The target is a DUF1934 domain-containing protein from Fusobacterium.

Target sequence: MKVLLKLKTLENQQSLIEKEIKALKKIDGNQIEYIYIDELGRNIIKLFEDSVIIERVGNTKTSLILKKNLETKFRYINQYLNVELSLFTRKLEIHPKGFVTEYTIYQGKEEINKIFISIEEI

Starting minibinder sequence: MSKKKKKEILKELLKLAEEMEKILDEPEYNFEASEKVLKKAEKLEKKGKETREIAEMVILVVLEYRAPGSILGKGFLKKDLEKIKKIIKEELKK

Folding the sequences together gives this model.
């Protein structure tokens, strides 16, 4: 099923991006999946009851697991990088038509960024 | 390609990386400026196989910056770009 997603991101309270994205929506029981393609590859966003997985396959490969109050690890891989990073999810609110999250990315003990993402079907 | 041409391409890529660093330092996203960096890097990518991988490194940073939902953020991209600049400078010494 084709849907239009409104995506908002805010980085460290200063760098707002708003975009509308055409995506394919799949519903399998309690799991919602959004799929879209950009210049970096195929992006797959999986919504579960209490977690969200953001995957990219293509020119870059990564898989973020977002779960409230949990630190998770992920790898960012491309032609010249293969780095392990971690994130801590402070906020995660999942709805039938999207989600809102806030997480902080770390490399080792160093805080890299605080990221806010809101994805909403229009 | 000649050693002179390779060094010329590498110097242009270093300038683009420095331009992208300045773009990353801006408080808001600058898609117009980053598009110009992208197009120039893509043009350099086509000029020769010996510098293609390095040109692709610069391109990937710009694509990540421009991607919907910047999941990694500008901080990560700045660190990545510092590594790319170091690679270019080392290659220029050869």
């Amino acid at each position: 099923m084709k849907v239009l997603l409104k995506l908002k991101t805010l980085e460290n309270q200063q760098s707002l991006i708003e975009k509308e994205i055409k995506a394919l929506k799949k519903i399998d029981g309690n799991q919602i999946e959004y799929i879209y393609i950009d210049e970096l590859g195929r992006n797959i966003i999986k919504l579960f009851e209490d977690s969200v997985i953001i995957e990219r396959v293509g020119n870059t490969k990564t898989s973020l697991i977002l779960k409230k109050n949990l630190e998770t690890k992920f790898r960012y891989i491309n032609q010249y990088l293969n780095v392990e990073l971690s994130l801590f999810t402070r906020k995660l609110e999942i709805h039938p038509k999207g989600f809102v999250t806030e997480y902080t990315i770390y490399q080792g003990k160093e805080e890299i960024n605080k990221i806010f993402i809101s994805i909403e079907e229009i | 390609m000649s050693k002179k041409k390779k060094k010329e391409i590498l110097k242009e890529l270093l300038k683009l990386a420095e331009e992208m660093e300045k773009i990353l330092d801006e408080p808001e996203y600058n898609f117009e400026a980053s598009e110009k960096v992208l197009k120039k890097a893509e043009k350099l990518e086509k000029k020769g196989k010996e510098t293609r991988e390095i040109a692709e490194m610069v391109i990937l940073v710009v694509l990540e910056y421009r991607a919907p939902g910047s999941i990694l953020g500008k901080g990560f991209l700045k660190k990545d770009l510092e590594k790319i600049k170091k690679i270019i400078k080392e290659e220029l010494k050869k």

All structures and outcomes described here are computed predictions, and none has been measured experimentally.

The first round introduces L63M/P68Y/G75N into the binder and is predicted to impair binding. M63 keeps the leucine's contacts with target E39 and L40. In the binder's loop, Y68 leaves target K19 and I21 for L7 and Y36, while N75 hydrogen-bonds to target I112 and N113. These contacts do not identify a culprit, and the starting design remains the parent sequence.

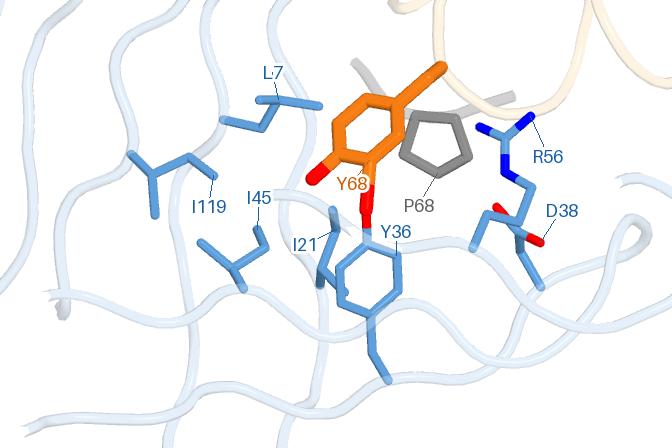
P68Y is shown near target L7, I21 and Y36, with the old side chain gray, the new one orange and target residues blue. Only one of the repeated predictions is pictured each time, with dashes for its possible hydrogen bonds; a bond that most other predictions lack is treated as absent in the text.

Y29F/L60V/I71T underperforms severely in silico, yielding no reliable model of the complex. In the parent sequence, Y29 hydrogen-bonds to target E11, L60 rests on target N78, and I71 meets target L64. Losing a hydroxyl, shortening a side chain or making a hydrophobic contact polar could each contribute.

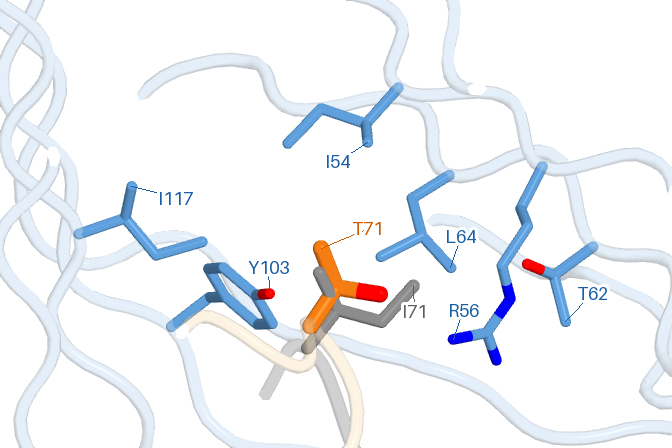
I71T is shown among target I54, L64 and Y103.

E56H, in the binder's third helix, is predicted to improve binding. The glutamate only grazes target Q79, whereas histidine lies against it, perhaps because the ring offers a broader surface to the glutamine. H56 enters the parent sequence.

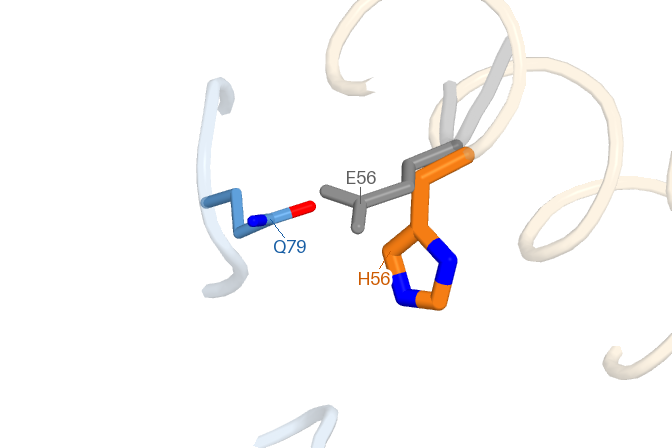
E56H is shown beside target Q79.

At the adjacent position, M57T is predicted to impair binding strongly. Threonine still touches target Y80, now joined by binder E53, but binder D80 loses its hydrogen bond and packing with that tyrosine, and binder E64 no longer rests on target Y76. The long, flexible methionine may support this arrangement in a way that a short, branched residue cannot.

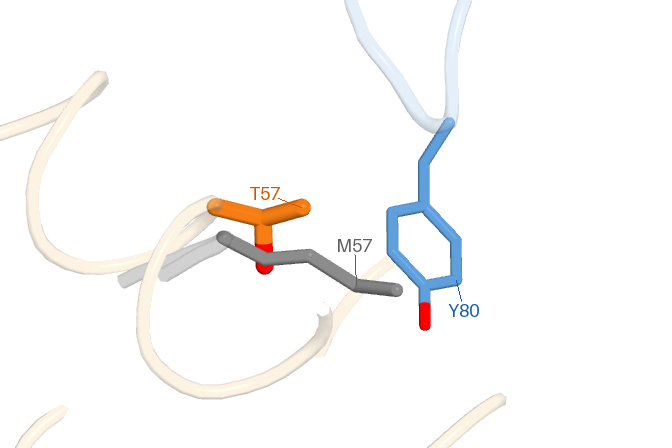
M57T is shown beside target Y80.

In the fifth round, K5E/H56E/E82K underperforms the parent sequence in silico. Binder positions 5 and 82 make no persistent target contact with either charge, while the restored E56 again only brushes target Q79. Given the third round, losing histidine is the likeliest cause, although the charge reversals may contribute.

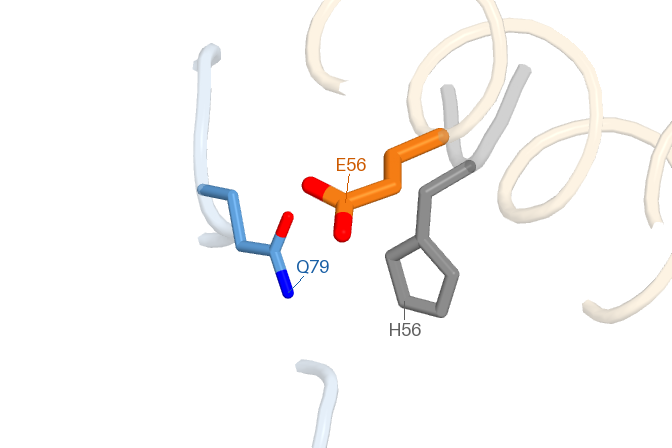
H56E is shown next to target Q79.

F31L, in the second helix, leaves predicted binding essentially unchanged. Leucine covers target I17 as phenylalanine does, suggesting that this hydrophobic contact does not require an aromatic ring. The parent sequence keeps F31.

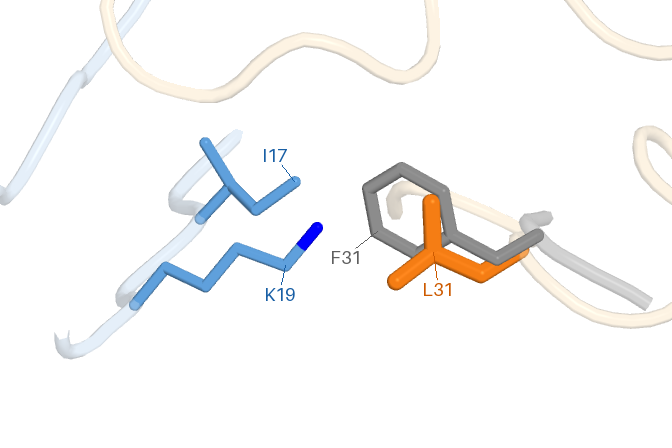
F31L is shown with target I17 and K19.

L63N/G73E/G75Y is predicted to impair binding severely, and the binder can no longer be placed with confidence. In the parent sequence, both glycines form backbone hydrogen bonds to target N113, G75 also bonds to target E11, and L63 lies against target E39 and L40. Added side chains may obstruct the backbone's close approach, but their effect cannot be separated from the loss of leucine.

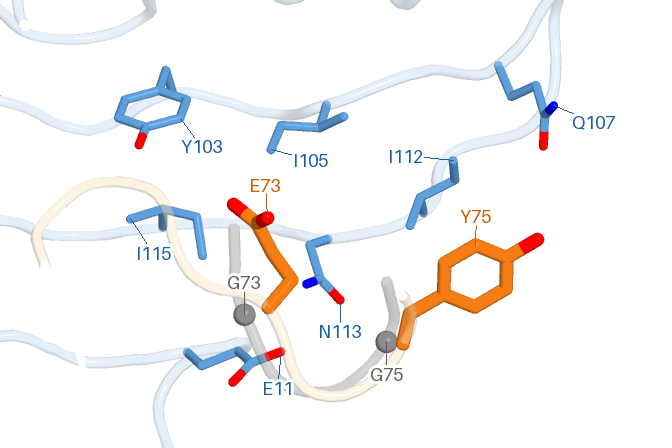
G73E and G75Y are shown near target E11, I112 and N113.

With K79E, in the fourth helix, the design underperforms by a wide margin in silico. Lysine forms a salt bridge with target E110 and lies along target I112. Glutamate instead puts a negative charge near E110, and the backbone bond from binder G73 to target N113 disappears. Exchanging attraction for repulsion probably explains the result.

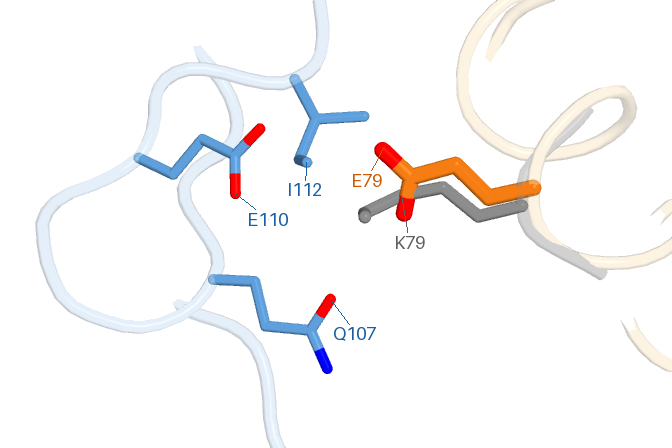
K79E is shown with target Q107, E110 and I112.

K74H is predicted to impair binding greatly, leaving no dependable bound arrangement. Binder K74 lies against target E11, bonds to it through the backbone and also hydrogen-bonds to target S15. Histidine, shorter and mostly neutral, presumably lacks the reach or charge to take its place.

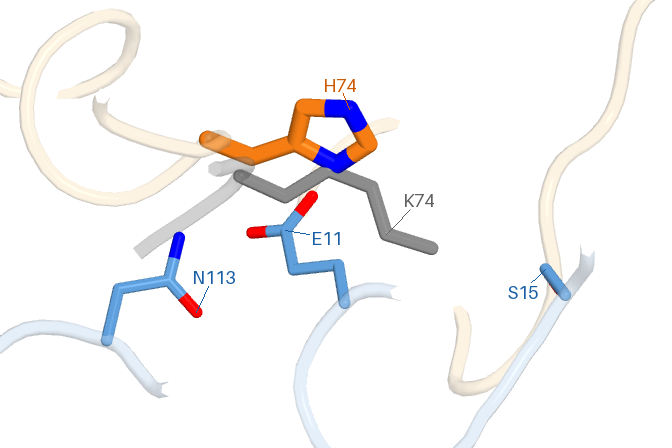
K74H is shown near target E11, S15 and N113.

The tenth round tests L60E, which underperforms in silico. Glutamate trades the leucine's contact with target N78 for packing and a hydrogen bond with target N59. Binder A67 replaces L63 against target E39 and L40, and binder Y29 loses its bond to target E11. The new polar contact apparently does not repay this wider rearrangement.

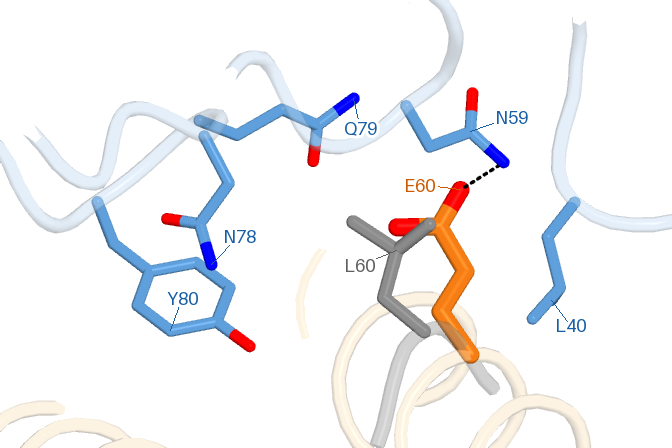
L60E is shown among target L40, N59 and N78.

F31Y performs on a par with the parent sequence in silico and is not retained. Tyrosine leans on target K19 instead of I17. Together with F31L, this suggests that the position accepts several bulky side chains.

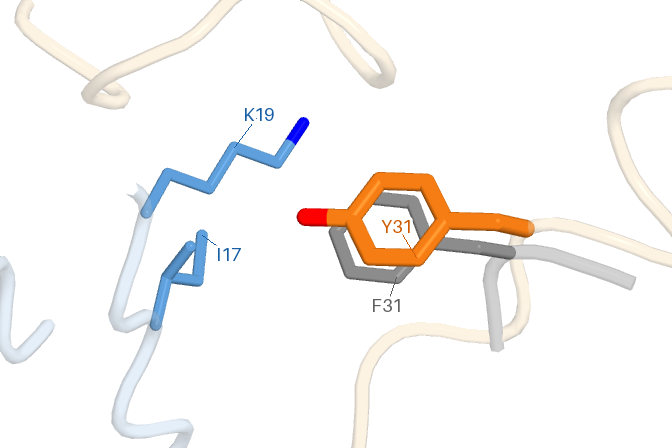
F31Y is shown beside target I17 and K19.

P27Q/H56S/L60H is predicted to impair binding. Q27 preserves the backbone bond to target S15, and S56 exchanges packing against target Q79 for a hydrogen bond. H60 bonds to target T60, Y76 and N78. Additional hydrogen bonds thus need not help, possibly because polar groups must shed water to form them, although no single mutation can be blamed.

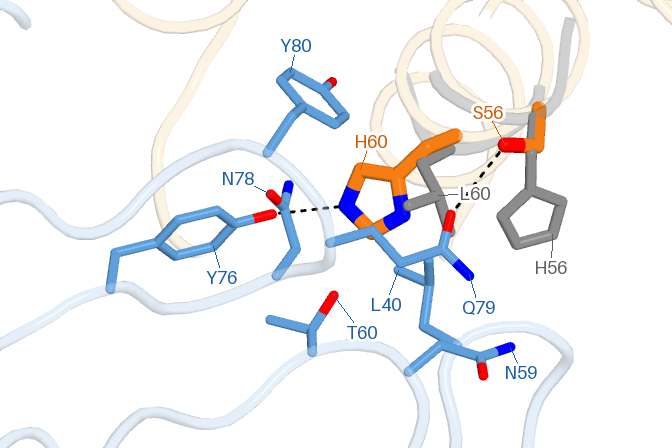
L60H and H56S are shown with target T60, Y76, N78 and Q79.

The mutation G75A underperforms markedly in silico. Alanine touches target I112 but gives up the glycine's backbone bonds to target E11 and N113. Binder G73 also loses its bond to N113, and packing at binder L60 and E64 is reduced. Every design replacing G75 has fared worse, and this isolated change suggests that glycine permits a backbone fit that even a methyl group disturbs.

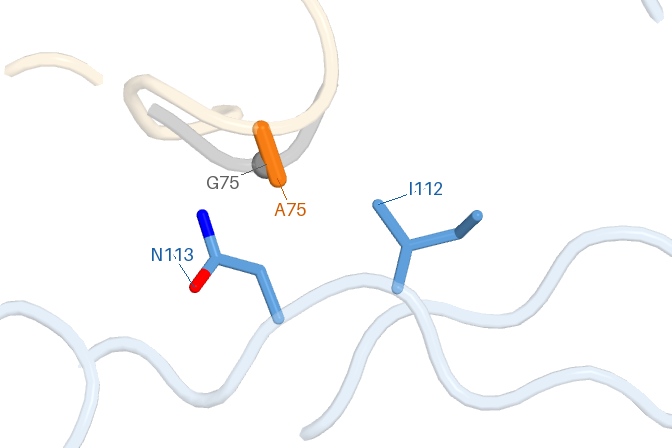
G75A is shown next to target I112 and N113.

E64Q, in the third helix, is predicted to impair binding substantially. Glutamine retains the contact with target L40 and the hydrogen bond to target Y76, but loses the salt bridge to target R56. The bond from binder G73 to target N113 also lapses. Because the two side chains are nearly the same size, the missing charge is the probable cause.

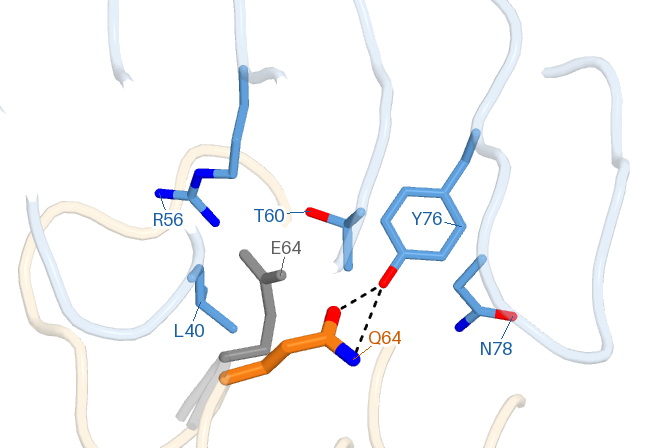
E64Q is shown among target L40, R56 and Y76.

In the fifteenth round, G69L outperforms the parent sequence in silico and is carried forward. This loop glycine scarcely reaches target L7 and T9, whereas leucine settles against target I117 and I119, and binder S70 gains contact with T9. The added side chain appears to cover an underused hydrophobic patch on the target's strands.

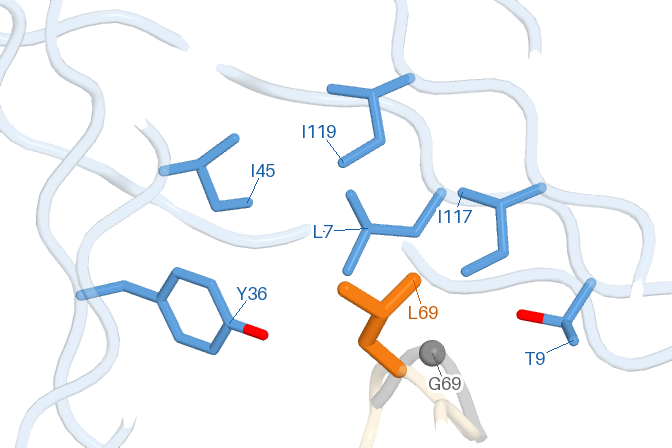
G69L is shown with target L7, T9, I117 and I119.

S70G/L72V/K83Y is predicted to improve binding, and all three mutations join the parent sequence. G70 replaces packing against target T9 with a backbone hydrogen bond. V72 keeps contact with target Y76 but relinquishes target F74 and a backbone bond to N113. In the fourth helix, Y83 spans target Y80 and L81, where lysine meets only L81. Elsewhere, binder F76 gains a backbone bond to target N113 as G73 loses one. The bond to T9 and the broader aromatic contact are plausible benefits, but neither is tested alone.

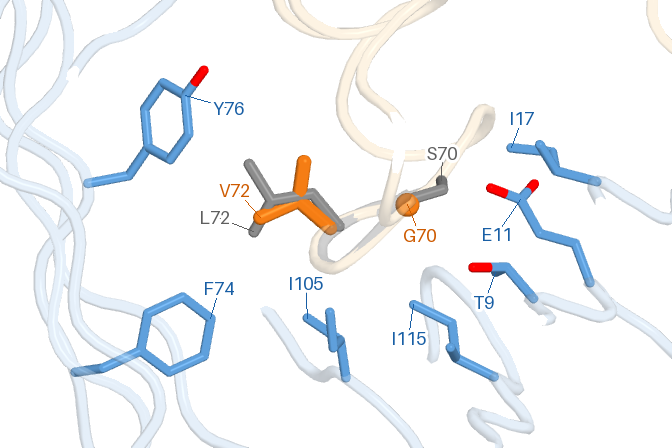
L72V and S70G are shown near target T9, F74 and Y76.

G73P underperforms heavily in silico. Proline presses against target I105, I112 and N113, where glycine makes little contact, but binder Y29 loses target E11 and L16, and binder F31 loses target I17. The rigid ring may reshape the loop and shift the binder, gaining local contacts at the expense of distant ones.

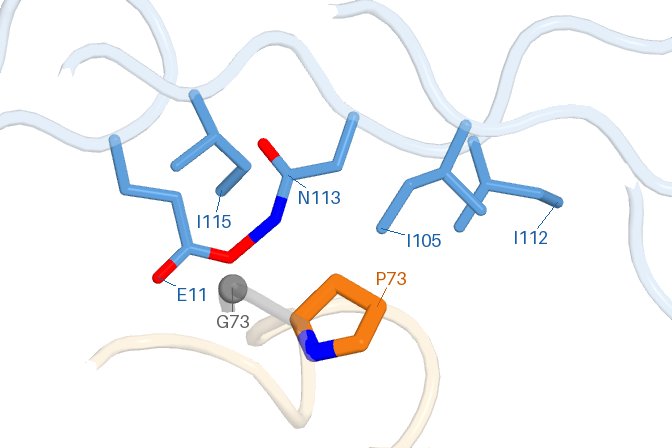
G73P is shown among target I105, I112 and N113.

The best design is therefore that of the sixteenth round, carrying E56H/G69L/S70G/L72V/K83Y. It far outperforms the starting design in silico, and its interface is modelled with confidence.

Final binder sequence: MSKKKKKEILKELLKLAEEMEKILDEPEYNFEASEKVLKKAEKLEKKGKETREIAHMVILVVLEYRAPLGIVGKGFLKKDLEYIKKIIKEELKK

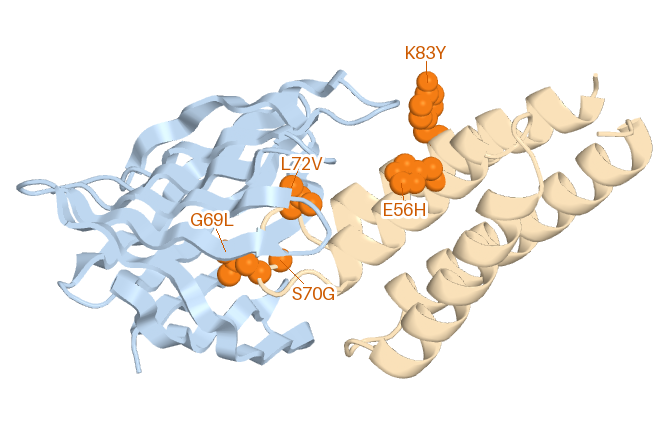
The final complex is shown with the target pale blue, the binder pale orange and side chains that differ from the start as orange spheres.

The predictions favor a binder that lays a loop closely along the target's strands, with backbone hydrogen bonds from positions 70, 71 and 74 to 76 reaching target T9, Y103, E11 and N113. Glycine is preferred at 73 and 75, and lysine at 74. Aliphatic residues suit position 69, facing target L7, I117 and I119, and position 71, facing target I54 and L64. Binder H56, M57, L60, F76 and Y83 supply rings and hydrophobic side chains around the target loop from N78 to L81, while binder Y29 engages target E11 and S15 to I17. Complementary charge is favored as well, with an acid at 64 opposite target R56 and a base at 79 opposite target E110.

Binder position 31 tolerates leucine or either aromatic residue examined. The models disfavor breaking either salt bridge, shortening M57 to threonine, making position 60 polar or replacing G73 or G75, even when the mutation creates new contacts of its own.